Fitting a Minibinder to a Ribbon-Helix-Helix Protein

A surface that mixes greasy and charged side chains asks two things of a partner: cover the hydrocarbon, and leave each charge either water or a polar neighbor. That was the problem at this site on a ribbon-helix-helix domain-containing protein from Alphaproteobacteria, where one helical stretch carried leucines and a valine among arginines, and another carried glutamates.

The target sequence was: MTLSLVSRNVVISGQRTSFRLEPEMWSALDHICEEEHTNLHTLCTWISDYKPRSNRTSAIRAFIVAYLRAQLDGKKSSQHGPNCPCHKQDDMSEELCTILTH

The starting minibinder, 91 residues long, was: SLKEYVRRYRSILIEMLKISISNPNISPYAREFGEQMLSIAEQIEGATKRRLRLLFLMQEPVKALMKSYGEDPELFEKYSKELEEIKKAAQ

Backbone model:
């Protein structure tokens, strides 16, 4: 009953790392990357930077929930100050910034 | 119809989540994840392509959870097949 986990190489903050997730979780991340016009390395770096947790799988799950809730509620811009990550990150949308910083 | 596709897809995901969460061996973190996913699925209302697309995205984490905690590989394959059939028909 336990899934066969798949290891993928991910560059996080310039460091090549590898971690294991279910194939379906990798697929969910890939679909989010497509929607947000970004890539897995960038997205995982953002999750690591803005939603730090001791357990990578827990961080990814929390991000997926937050992303889906934002999609359910409709996209609304939060107030973002000049030091907000979305003003400093080339590819980060305001919506994704809200998800990652809250 | 789009209304029927949303309703059927949502129903299958909710059932898969309930089966997974009901496993007495589910970890506290996985149960919390499943409960949050169930809450989201239960709040999906309306018959729009946006709602259906949200359900399509949700199926991946739901499948991962049921593979780990569902304890019924045949039922998992049946639901996965039904989800794929609905997705194809809705295109």
């Amino acid at each position: 009953m336990t899934l066969s986990l798949v290891s993928r190489n991910v560059v996080i903050s310039g460091q090549r790392t590898s971690f294991r997730l279910e194939p379906e979780m990798w697929s969910a991340l890939d679909h989010i990357c497509e929607e947000e016009h970004t890539n897995l390395h960038t997205l995982c770096t953002w999750i690591s930077d803005y939603k730090p947790r001791s357990n990578r799988t827990s961080a990814i799950r929390a991000f997926i929930v937050a992303y889906l809730r934002a999609q359910l509620d409709g996209k609304k811009s939060s107030q973002h100050g000049p030091n907000c990550p979305c003003h400093k990150q080339d590819d980060m949308s305001e919506e994704l910034c809200t998800i990652l910083t809250h | 119809s789009l209304k029927e596709y949303v309703r059927r897809y949502r129903s299958i995901l909710i059932e898969m989540l309930k089966i997974s969460i009901s496993n007495p061996n589910i970890s506290p973190y996985a149960r919390e994840f499943g409960e949050q996913m169930l809450s989201i699925a239960e709040q999906i209302e309306g018959a729009t392509k946006r709602r259906l697309r949200l359900l399509f995205l949700m199926q991946e984490p739901v499948k991962a959870l049921m593979k780990s905690y569902g304890e019924d590989p045949e039922l998992f394959e049946k639901y996965s097949k039904e989800l794929e059939e609905i997705k194809k028909a809705a295109q």

Nothing was measured in a laboratory; every structure and every outcome was a computed prediction. The binder faced the target with its second and third helices. Each round applied one or more mutations to the incumbent, the best design so far, and compared the result with it.

Round one tried I40E+A64N. The binder's Ile40, on helix 2, lay against target Leu68, Arg69 and Leu72, while its Ala64, on helix 3, touched target Glu22. Predicted binding went down sharply, and the starting design stayed. The variant could not be placed reliably on the target. Putting a carboxylate among leucines was a plausible cause, though the two mutations were not separated.

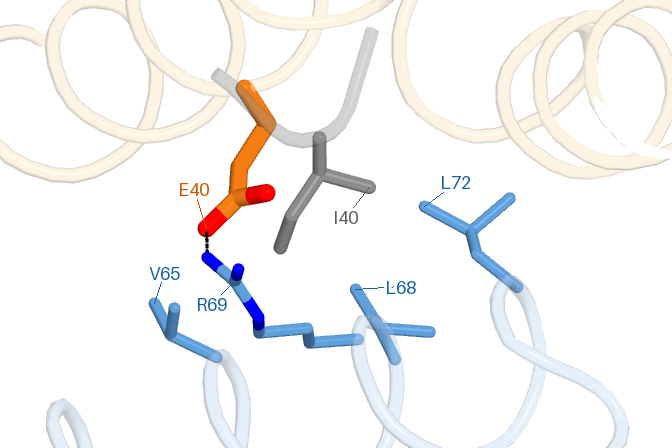
I40E, with the old side chain in gray, the new one in orange, and target Val65, Leu68, Arg69 and Leu72 in blue. These views use one predicted model apiece and draw its polar contacts as dashes; the text counts only contacts that most of the models share.

Round two tried L54S+K67N on helix 3. The binder's Leu54 rested on target Gln71 and Leu72, and its Lys67 formed a salt bridge with target Glu24. The pair made for an essentially unchanged binder in the prediction and was not kept. Both new side chains only grazed the target, so the contacts did not explain why the loss of packing and a salt bridge was tolerated.

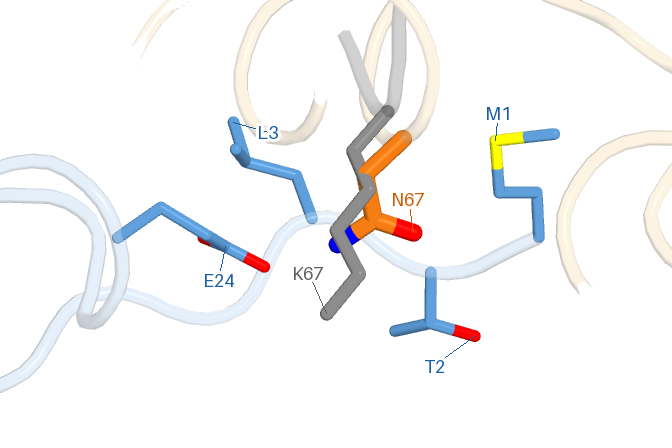
K67N beside target Met1, Thr2, Leu3 and Glu24.

Round three tried Q43Y+E60V. The binder's Gln43, on helix 2, touched target Leu72. Its Glu60, on helix 3, lay across target Glu24, Ser27 and Ala28, hydrogen bonding to the serine. Together these mutations were predicted to disfavor binding, and both were dropped. Tyr43 still touched target Leu72, while Val60 met target Ser27 and His31. A short, branched valine might have covered this surface poorly, but the tyrosine could also have been responsible.

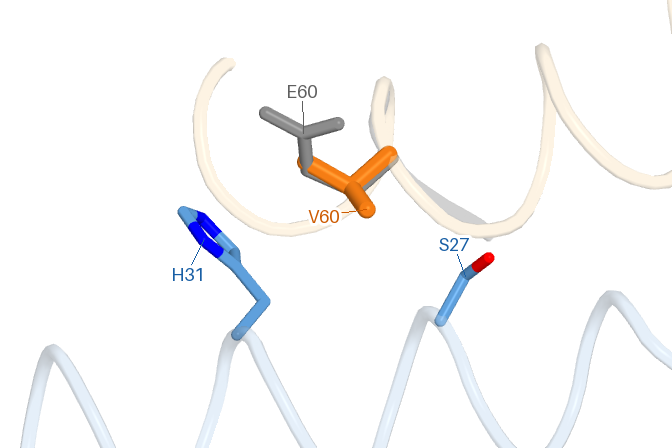
E60V near target Ser27 and His31, with the old binder laid onto the new pose.

Round four tried E71R, reversing the charge of a binder loop residue that had no persistent contact with the target. Predicted binding held, and the incumbent remained. The arginine found no steady partner either, so the charge probably just faced water.

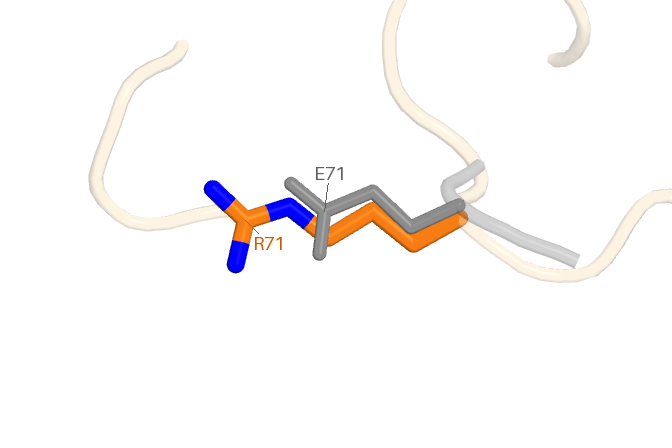
E71R, with the old binder laid onto the new pose and no target residue near enough to draw.

Round five tried F76R on helix 4, where the binder's phenylalanine made no lasting contact with the target. Predicted binding went up, and this variant became the incumbent. Arg76 made no lasting contact either, leaving the gain unexplained by the interface. Longer-range attraction to the target's glutamates was one possibility.

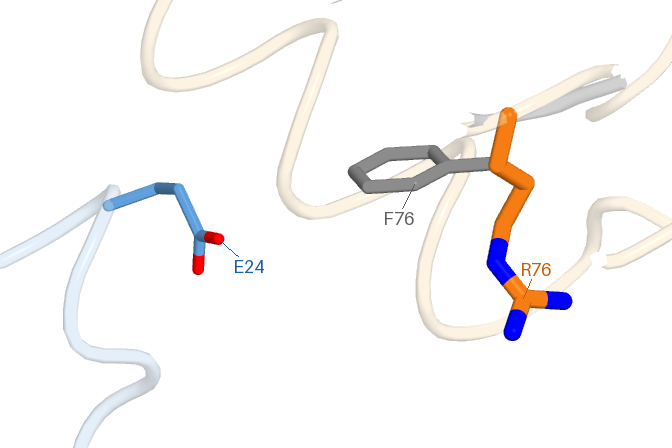
F76R shown with target Glu24.

Round six tried A64L+K67R on helix 3. The binder's Ala64 sat against target Glu22 and Met25, and its Lys67 paired with target Glu24. The combination made for a better predicted binder, and both mutations were carried forward. Leu64 reached target Glu22, Glu24 and Met25, while Arg67 kept the salt bridge. Nearby, the binder's Leu57 gained contact with target Ala28 and Ile32, and its Pro61 left target Ala28. Leucine offered more surface and arginine more hydrogen bond donors; either might have helped.

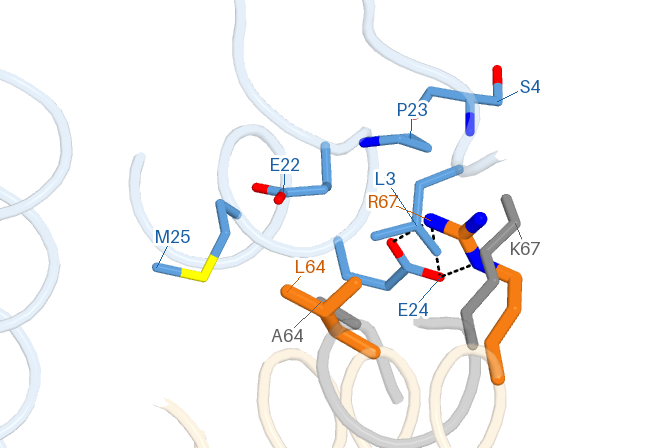
A64L+K67R among target Leu3, Ser4, Glu22, Pro23, Glu24 and Met25.

Round seven tried S68F on helix 3, where the binder's serine brushed target Leu3. The mutation had a neutral influence on predicted binding and was set aside. Phe68 made no steady target contact, and the binder's Leu54 lost touch with target Leu72. The ring apparently added little useful packing.

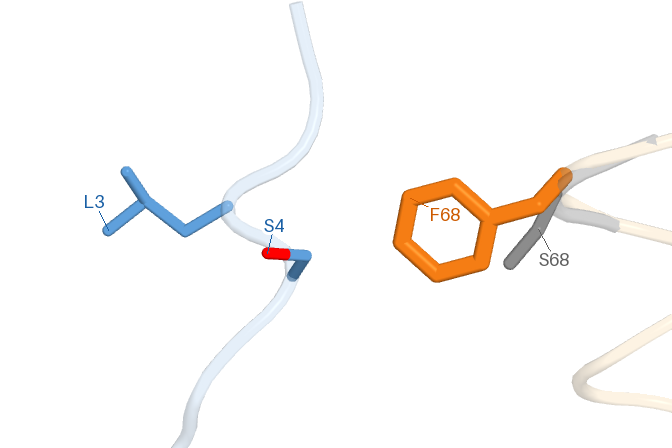
S68F beside target Leu3 and Ser4.

Round eight tried I44M in a binder loop, where the isoleucine only just reached target Leu72. Computed binding held, so the incumbent stayed. The longer, flexible methionine settled against that leucine, but the binder's Gln43 and Leu54 both lost contact with it. This looked like a redistribution of packing with no net benefit.

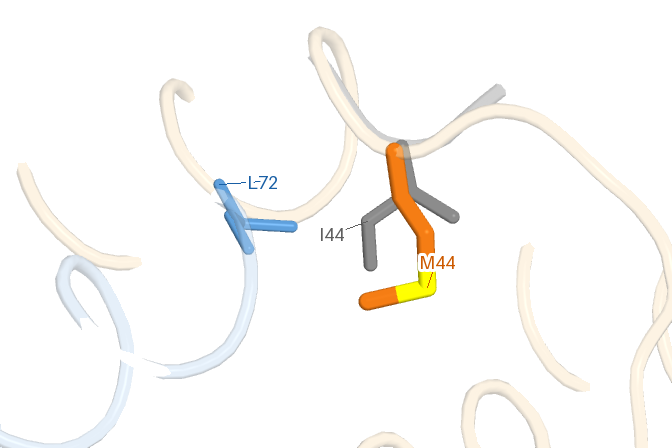
I44M beside target Leu72.

Round nine tried E60I, replacing the helix 3 glutamate that lay over target Glu24, Ser27 and Ala28. Predicted binding stayed put, and the glutamate was retained. Ile60 covered the same residues and target His31 as well. Meanwhile, the binder's Arg53 lost a salt bridge with target Glu35, and its Leu57 left target Ala28. Position 60 therefore seemed not to require a negative charge.

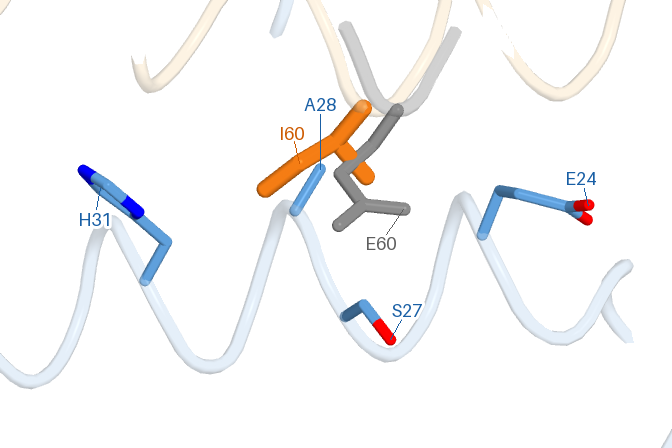
E60I with target Glu24, Ser27, Ala28 and His31.

Round ten tried Q36I on helix 2, where the binder's glutamine leaned on target Val65. The mutation made for much the same predicted binder and was not adopted. Ile36 merely skimmed target Val65 and Arg69, while the binder's Phe33 came off target Arg61 and its Ile40 off target Leu68. A greasier side chain probably offered little without a closer fit.

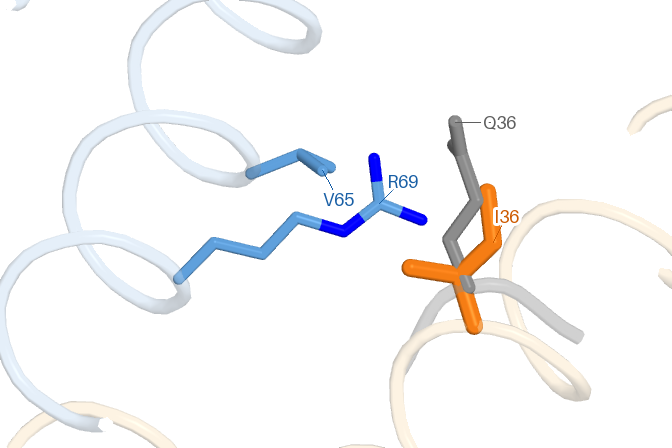
Q36I beside target Val65 and Arg69.

Round eleven tried Y29K+L64R. The binder's Tyr29, on helix 2, hydrogen bonded to target Ser58 and lay against target Arg61; its Leu64 covered target Glu22, Glu24 and Met25. The pair was predicted to disfavor binding strongly and was discarded. The binder shifted, with Arg64 now against target Pro23, Glu24 and Ser27, and its Phe33 leaving target Arg61 for Glu24, Met25 and Ile64. Lys29 put a positive charge near target Arg61, so repulsion was a reasonable suspect, although the change at position 64 could also have contributed.

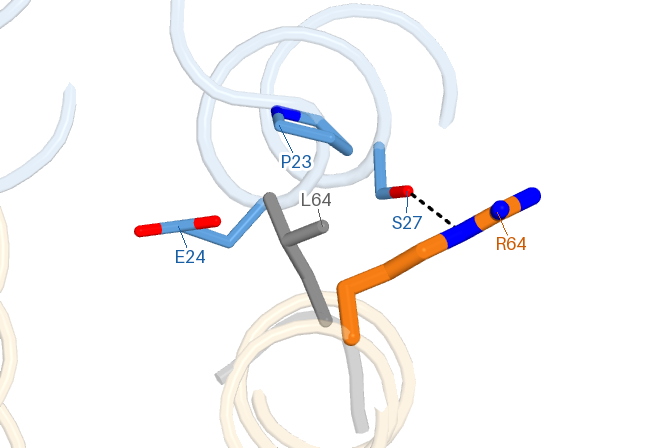
L64R near target Pro23, Glu24 and Ser27, with the old binder laid onto the new pose.

Round twelve tried R67A, replacing the helix 3 arginine that paired with target Glu24. Predicted binding worsened, and the arginine stayed. Ala67 only brushed target Leu3, and the binder's Phe33 lost contact with target Arg61. The missing salt bridge probably mattered in this incumbent, even though the starting design had tolerated its loss in round two.

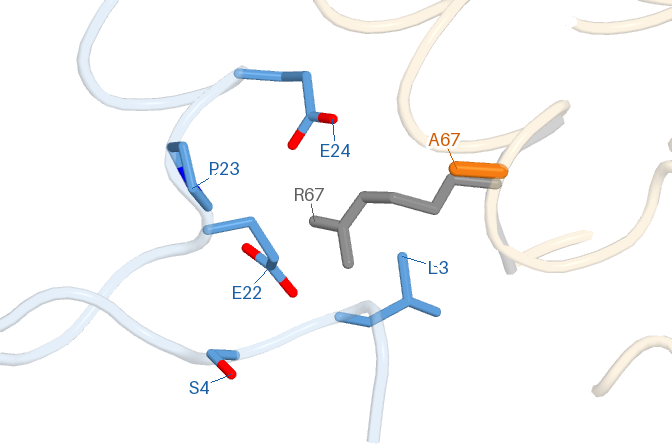
R67A with target Leu3, Ser4, Glu22, Pro23 and Glu24.

Round thirteen tried I40Y+R51W. The binder's Ile40 nestled against target Leu68 and Arg69, and its Arg51, on helix 3, hydrogen bonded to the backbone of target Leu72. Predicted binding went down steeply, leaving the incumbent in place. No dependable arrangement of the complex emerged. Tyrosine might have crowded the space that isoleucine filled, or tryptophan might have disrupted the backbone interaction; neither was tested alone.

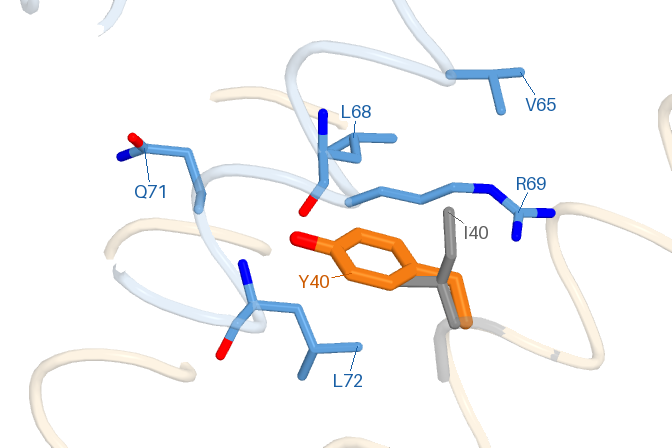
I40Y among target Val65, Leu68, Arg69, Gln71 and Leu72, with the variant laid onto the earlier design's pose.

Round fourteen tried Y29D, replacing the helix 2 tyrosine that touched target Ser58 and Arg61. The mutation made for a better predicted binder and joined the incumbent. Asp29 itself scarcely reached target Arg61. Along helix 3, the binder's Arg53, Glu60 and Pro61 gained contact with target Glu35, His31 and Ala28, respectively, while its Leu57 left target Ala28, Ile32 and Tyr67. Attraction to the nearby arginine would fit both this result and the lysine in round eleven, but Asp29 showed no salt bridge.

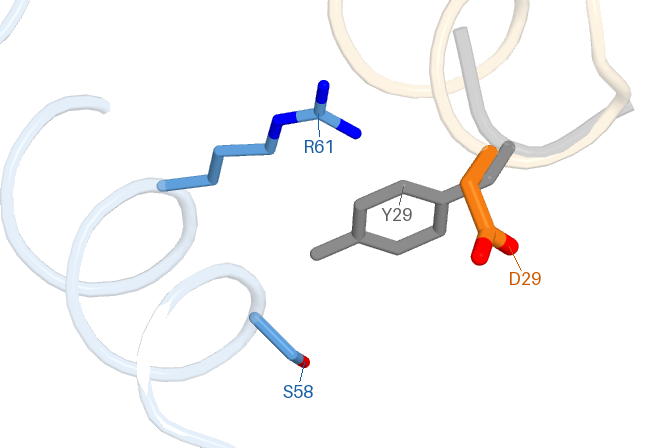
Y29D beside target Ser58 and Arg61.

Round fifteen tried F33Y+R67K. The binder's Phe33, on helix 2, rested on target Arg61 and Val65, and its Arg67 touched target Leu3 and paired with target Glu24. The combined influence on predicted binding was neutral, and neither mutation was kept. Tyr33 had the same partners, while Lys67 preserved the salt bridge and touched target Met1. Conserving the ring and the charge was apparently enough.

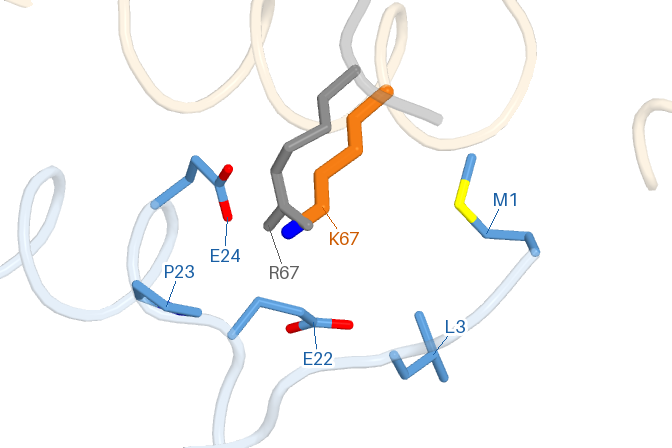
R67K with target Met1, Leu3, Glu22, Pro23 and Glu24.

Round sixteen tried R67N+S68F on helix 3. The binder's Arg67 engaged target Leu3 and Glu24, and its Ser68 lightly touched that same leucine. Modelled binding worsened, and the incumbent stood. Asn67 made a hydrogen bond to target Glu24, Phe68 lay on target Leu3, and the binder's Glu60 left target Ala28. Since S68F alone had been neutral in an earlier incumbent, losing the positive charge was the likelier cause, though round two suggested that this cost depended on context.

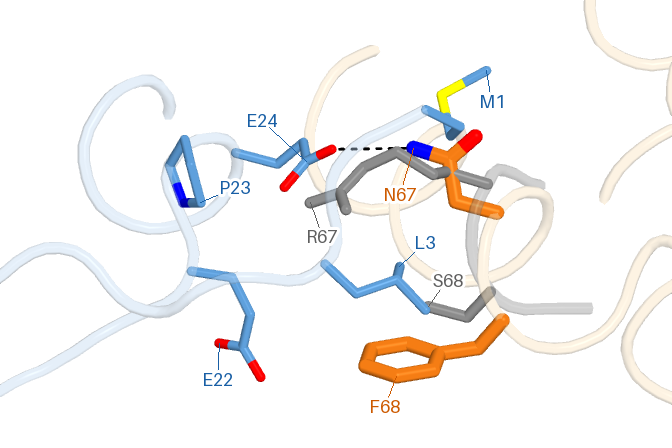
R67N+S68F with target Met1, Leu3, Glu22, Pro23 and Glu24.

Round seventeen tried L64A, restoring alanine where the binder's leucine covered target Glu22, Glu24 and Met25. Predicted binding stayed put, and the leucine was retained. Ala64 still touched target Glu22 and Met25, and among other adjustments the binder's Lys63 took up contact with target Glu24. The leucine's bulk thus seemed dispensable here. Because lysine had also been tolerated at position 67 in round fifteen, the gain in round six could not be firmly assigned to either mutation.

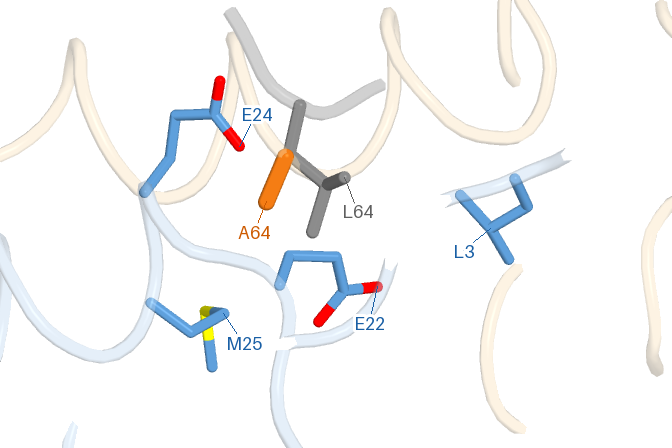
L64A with target Leu3, Glu22, Glu24 and Met25.

Round eighteen tried Q43E on helix 2, where the binder's glutamine lay against target Leu72. The mutation left predicted binding about the same and was not adopted. Glu43 kept that contact and added a salt bridge to target Arg69. The cost of drawing both charges away from water might have offset their attraction.

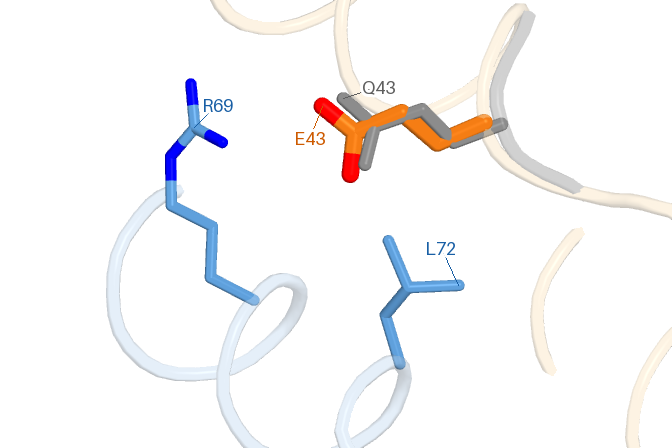
Q43E beside target Arg69 and Leu72.

The best design overall was the incumbent from round fourteen, carrying Y29D+A64L+K67R+F76R. It was predicted to bind far better than the start, with a confidently modelled interface.

Its sequence was: SLKEYVRRYRSILIEMLKISISNPNISPDAREFGEQMLSIAEQIEGATKRRLRLLFLMQEPVKLLMRSYGEDPELREKYSKELEEIKKAAQ

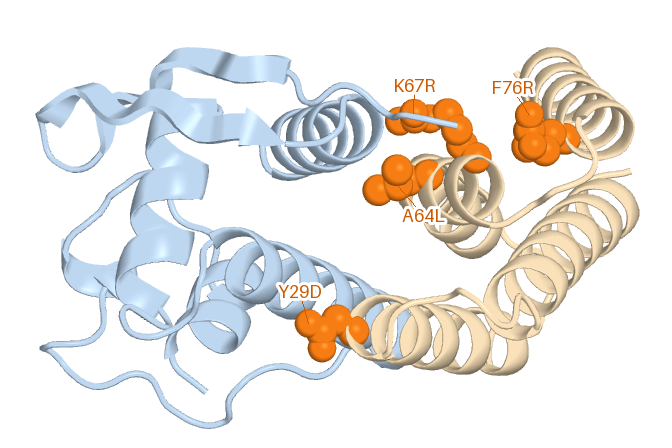
The whole final complex, with the target in pale blue, the binder in pale orange, and side chains that differ from the start as orange spheres.

What, then, did this target want? The predictions favored a hydrophobic center, with the binder's Met37, Ile40, Leu54 and Met58 gathered around target Leu68, and an aromatic ring at binder position 33 against target Arg61 and Val65. Along helix 3, they favored arginine or lysine at position 67, opposite target Glu24. Binder position 64 accepted alanine or leucine, and position 60 glutamate or isoleucine. The binder's Arg53 and Leu57 lay against target Glu35 but were never varied. Aspartate was preferred to tyrosine at binder position 29, near target Arg61, and arginine to phenylalanine at position 76, for no reason visible in the contacts.

The predictions argued against removing the positive charge at binder position 67 from the improved designs. With less certainty, because these came in pairs, they also argued against a charged or bulky aromatic residue at 40, lysine at 29, tryptophan at 51, asparagine or arginine at 64, and tyrosine at 43 together with valine at 60. Extra hydrophobic surface or a new salt bridge at the edge of the interface did not by itself raise predicted binding.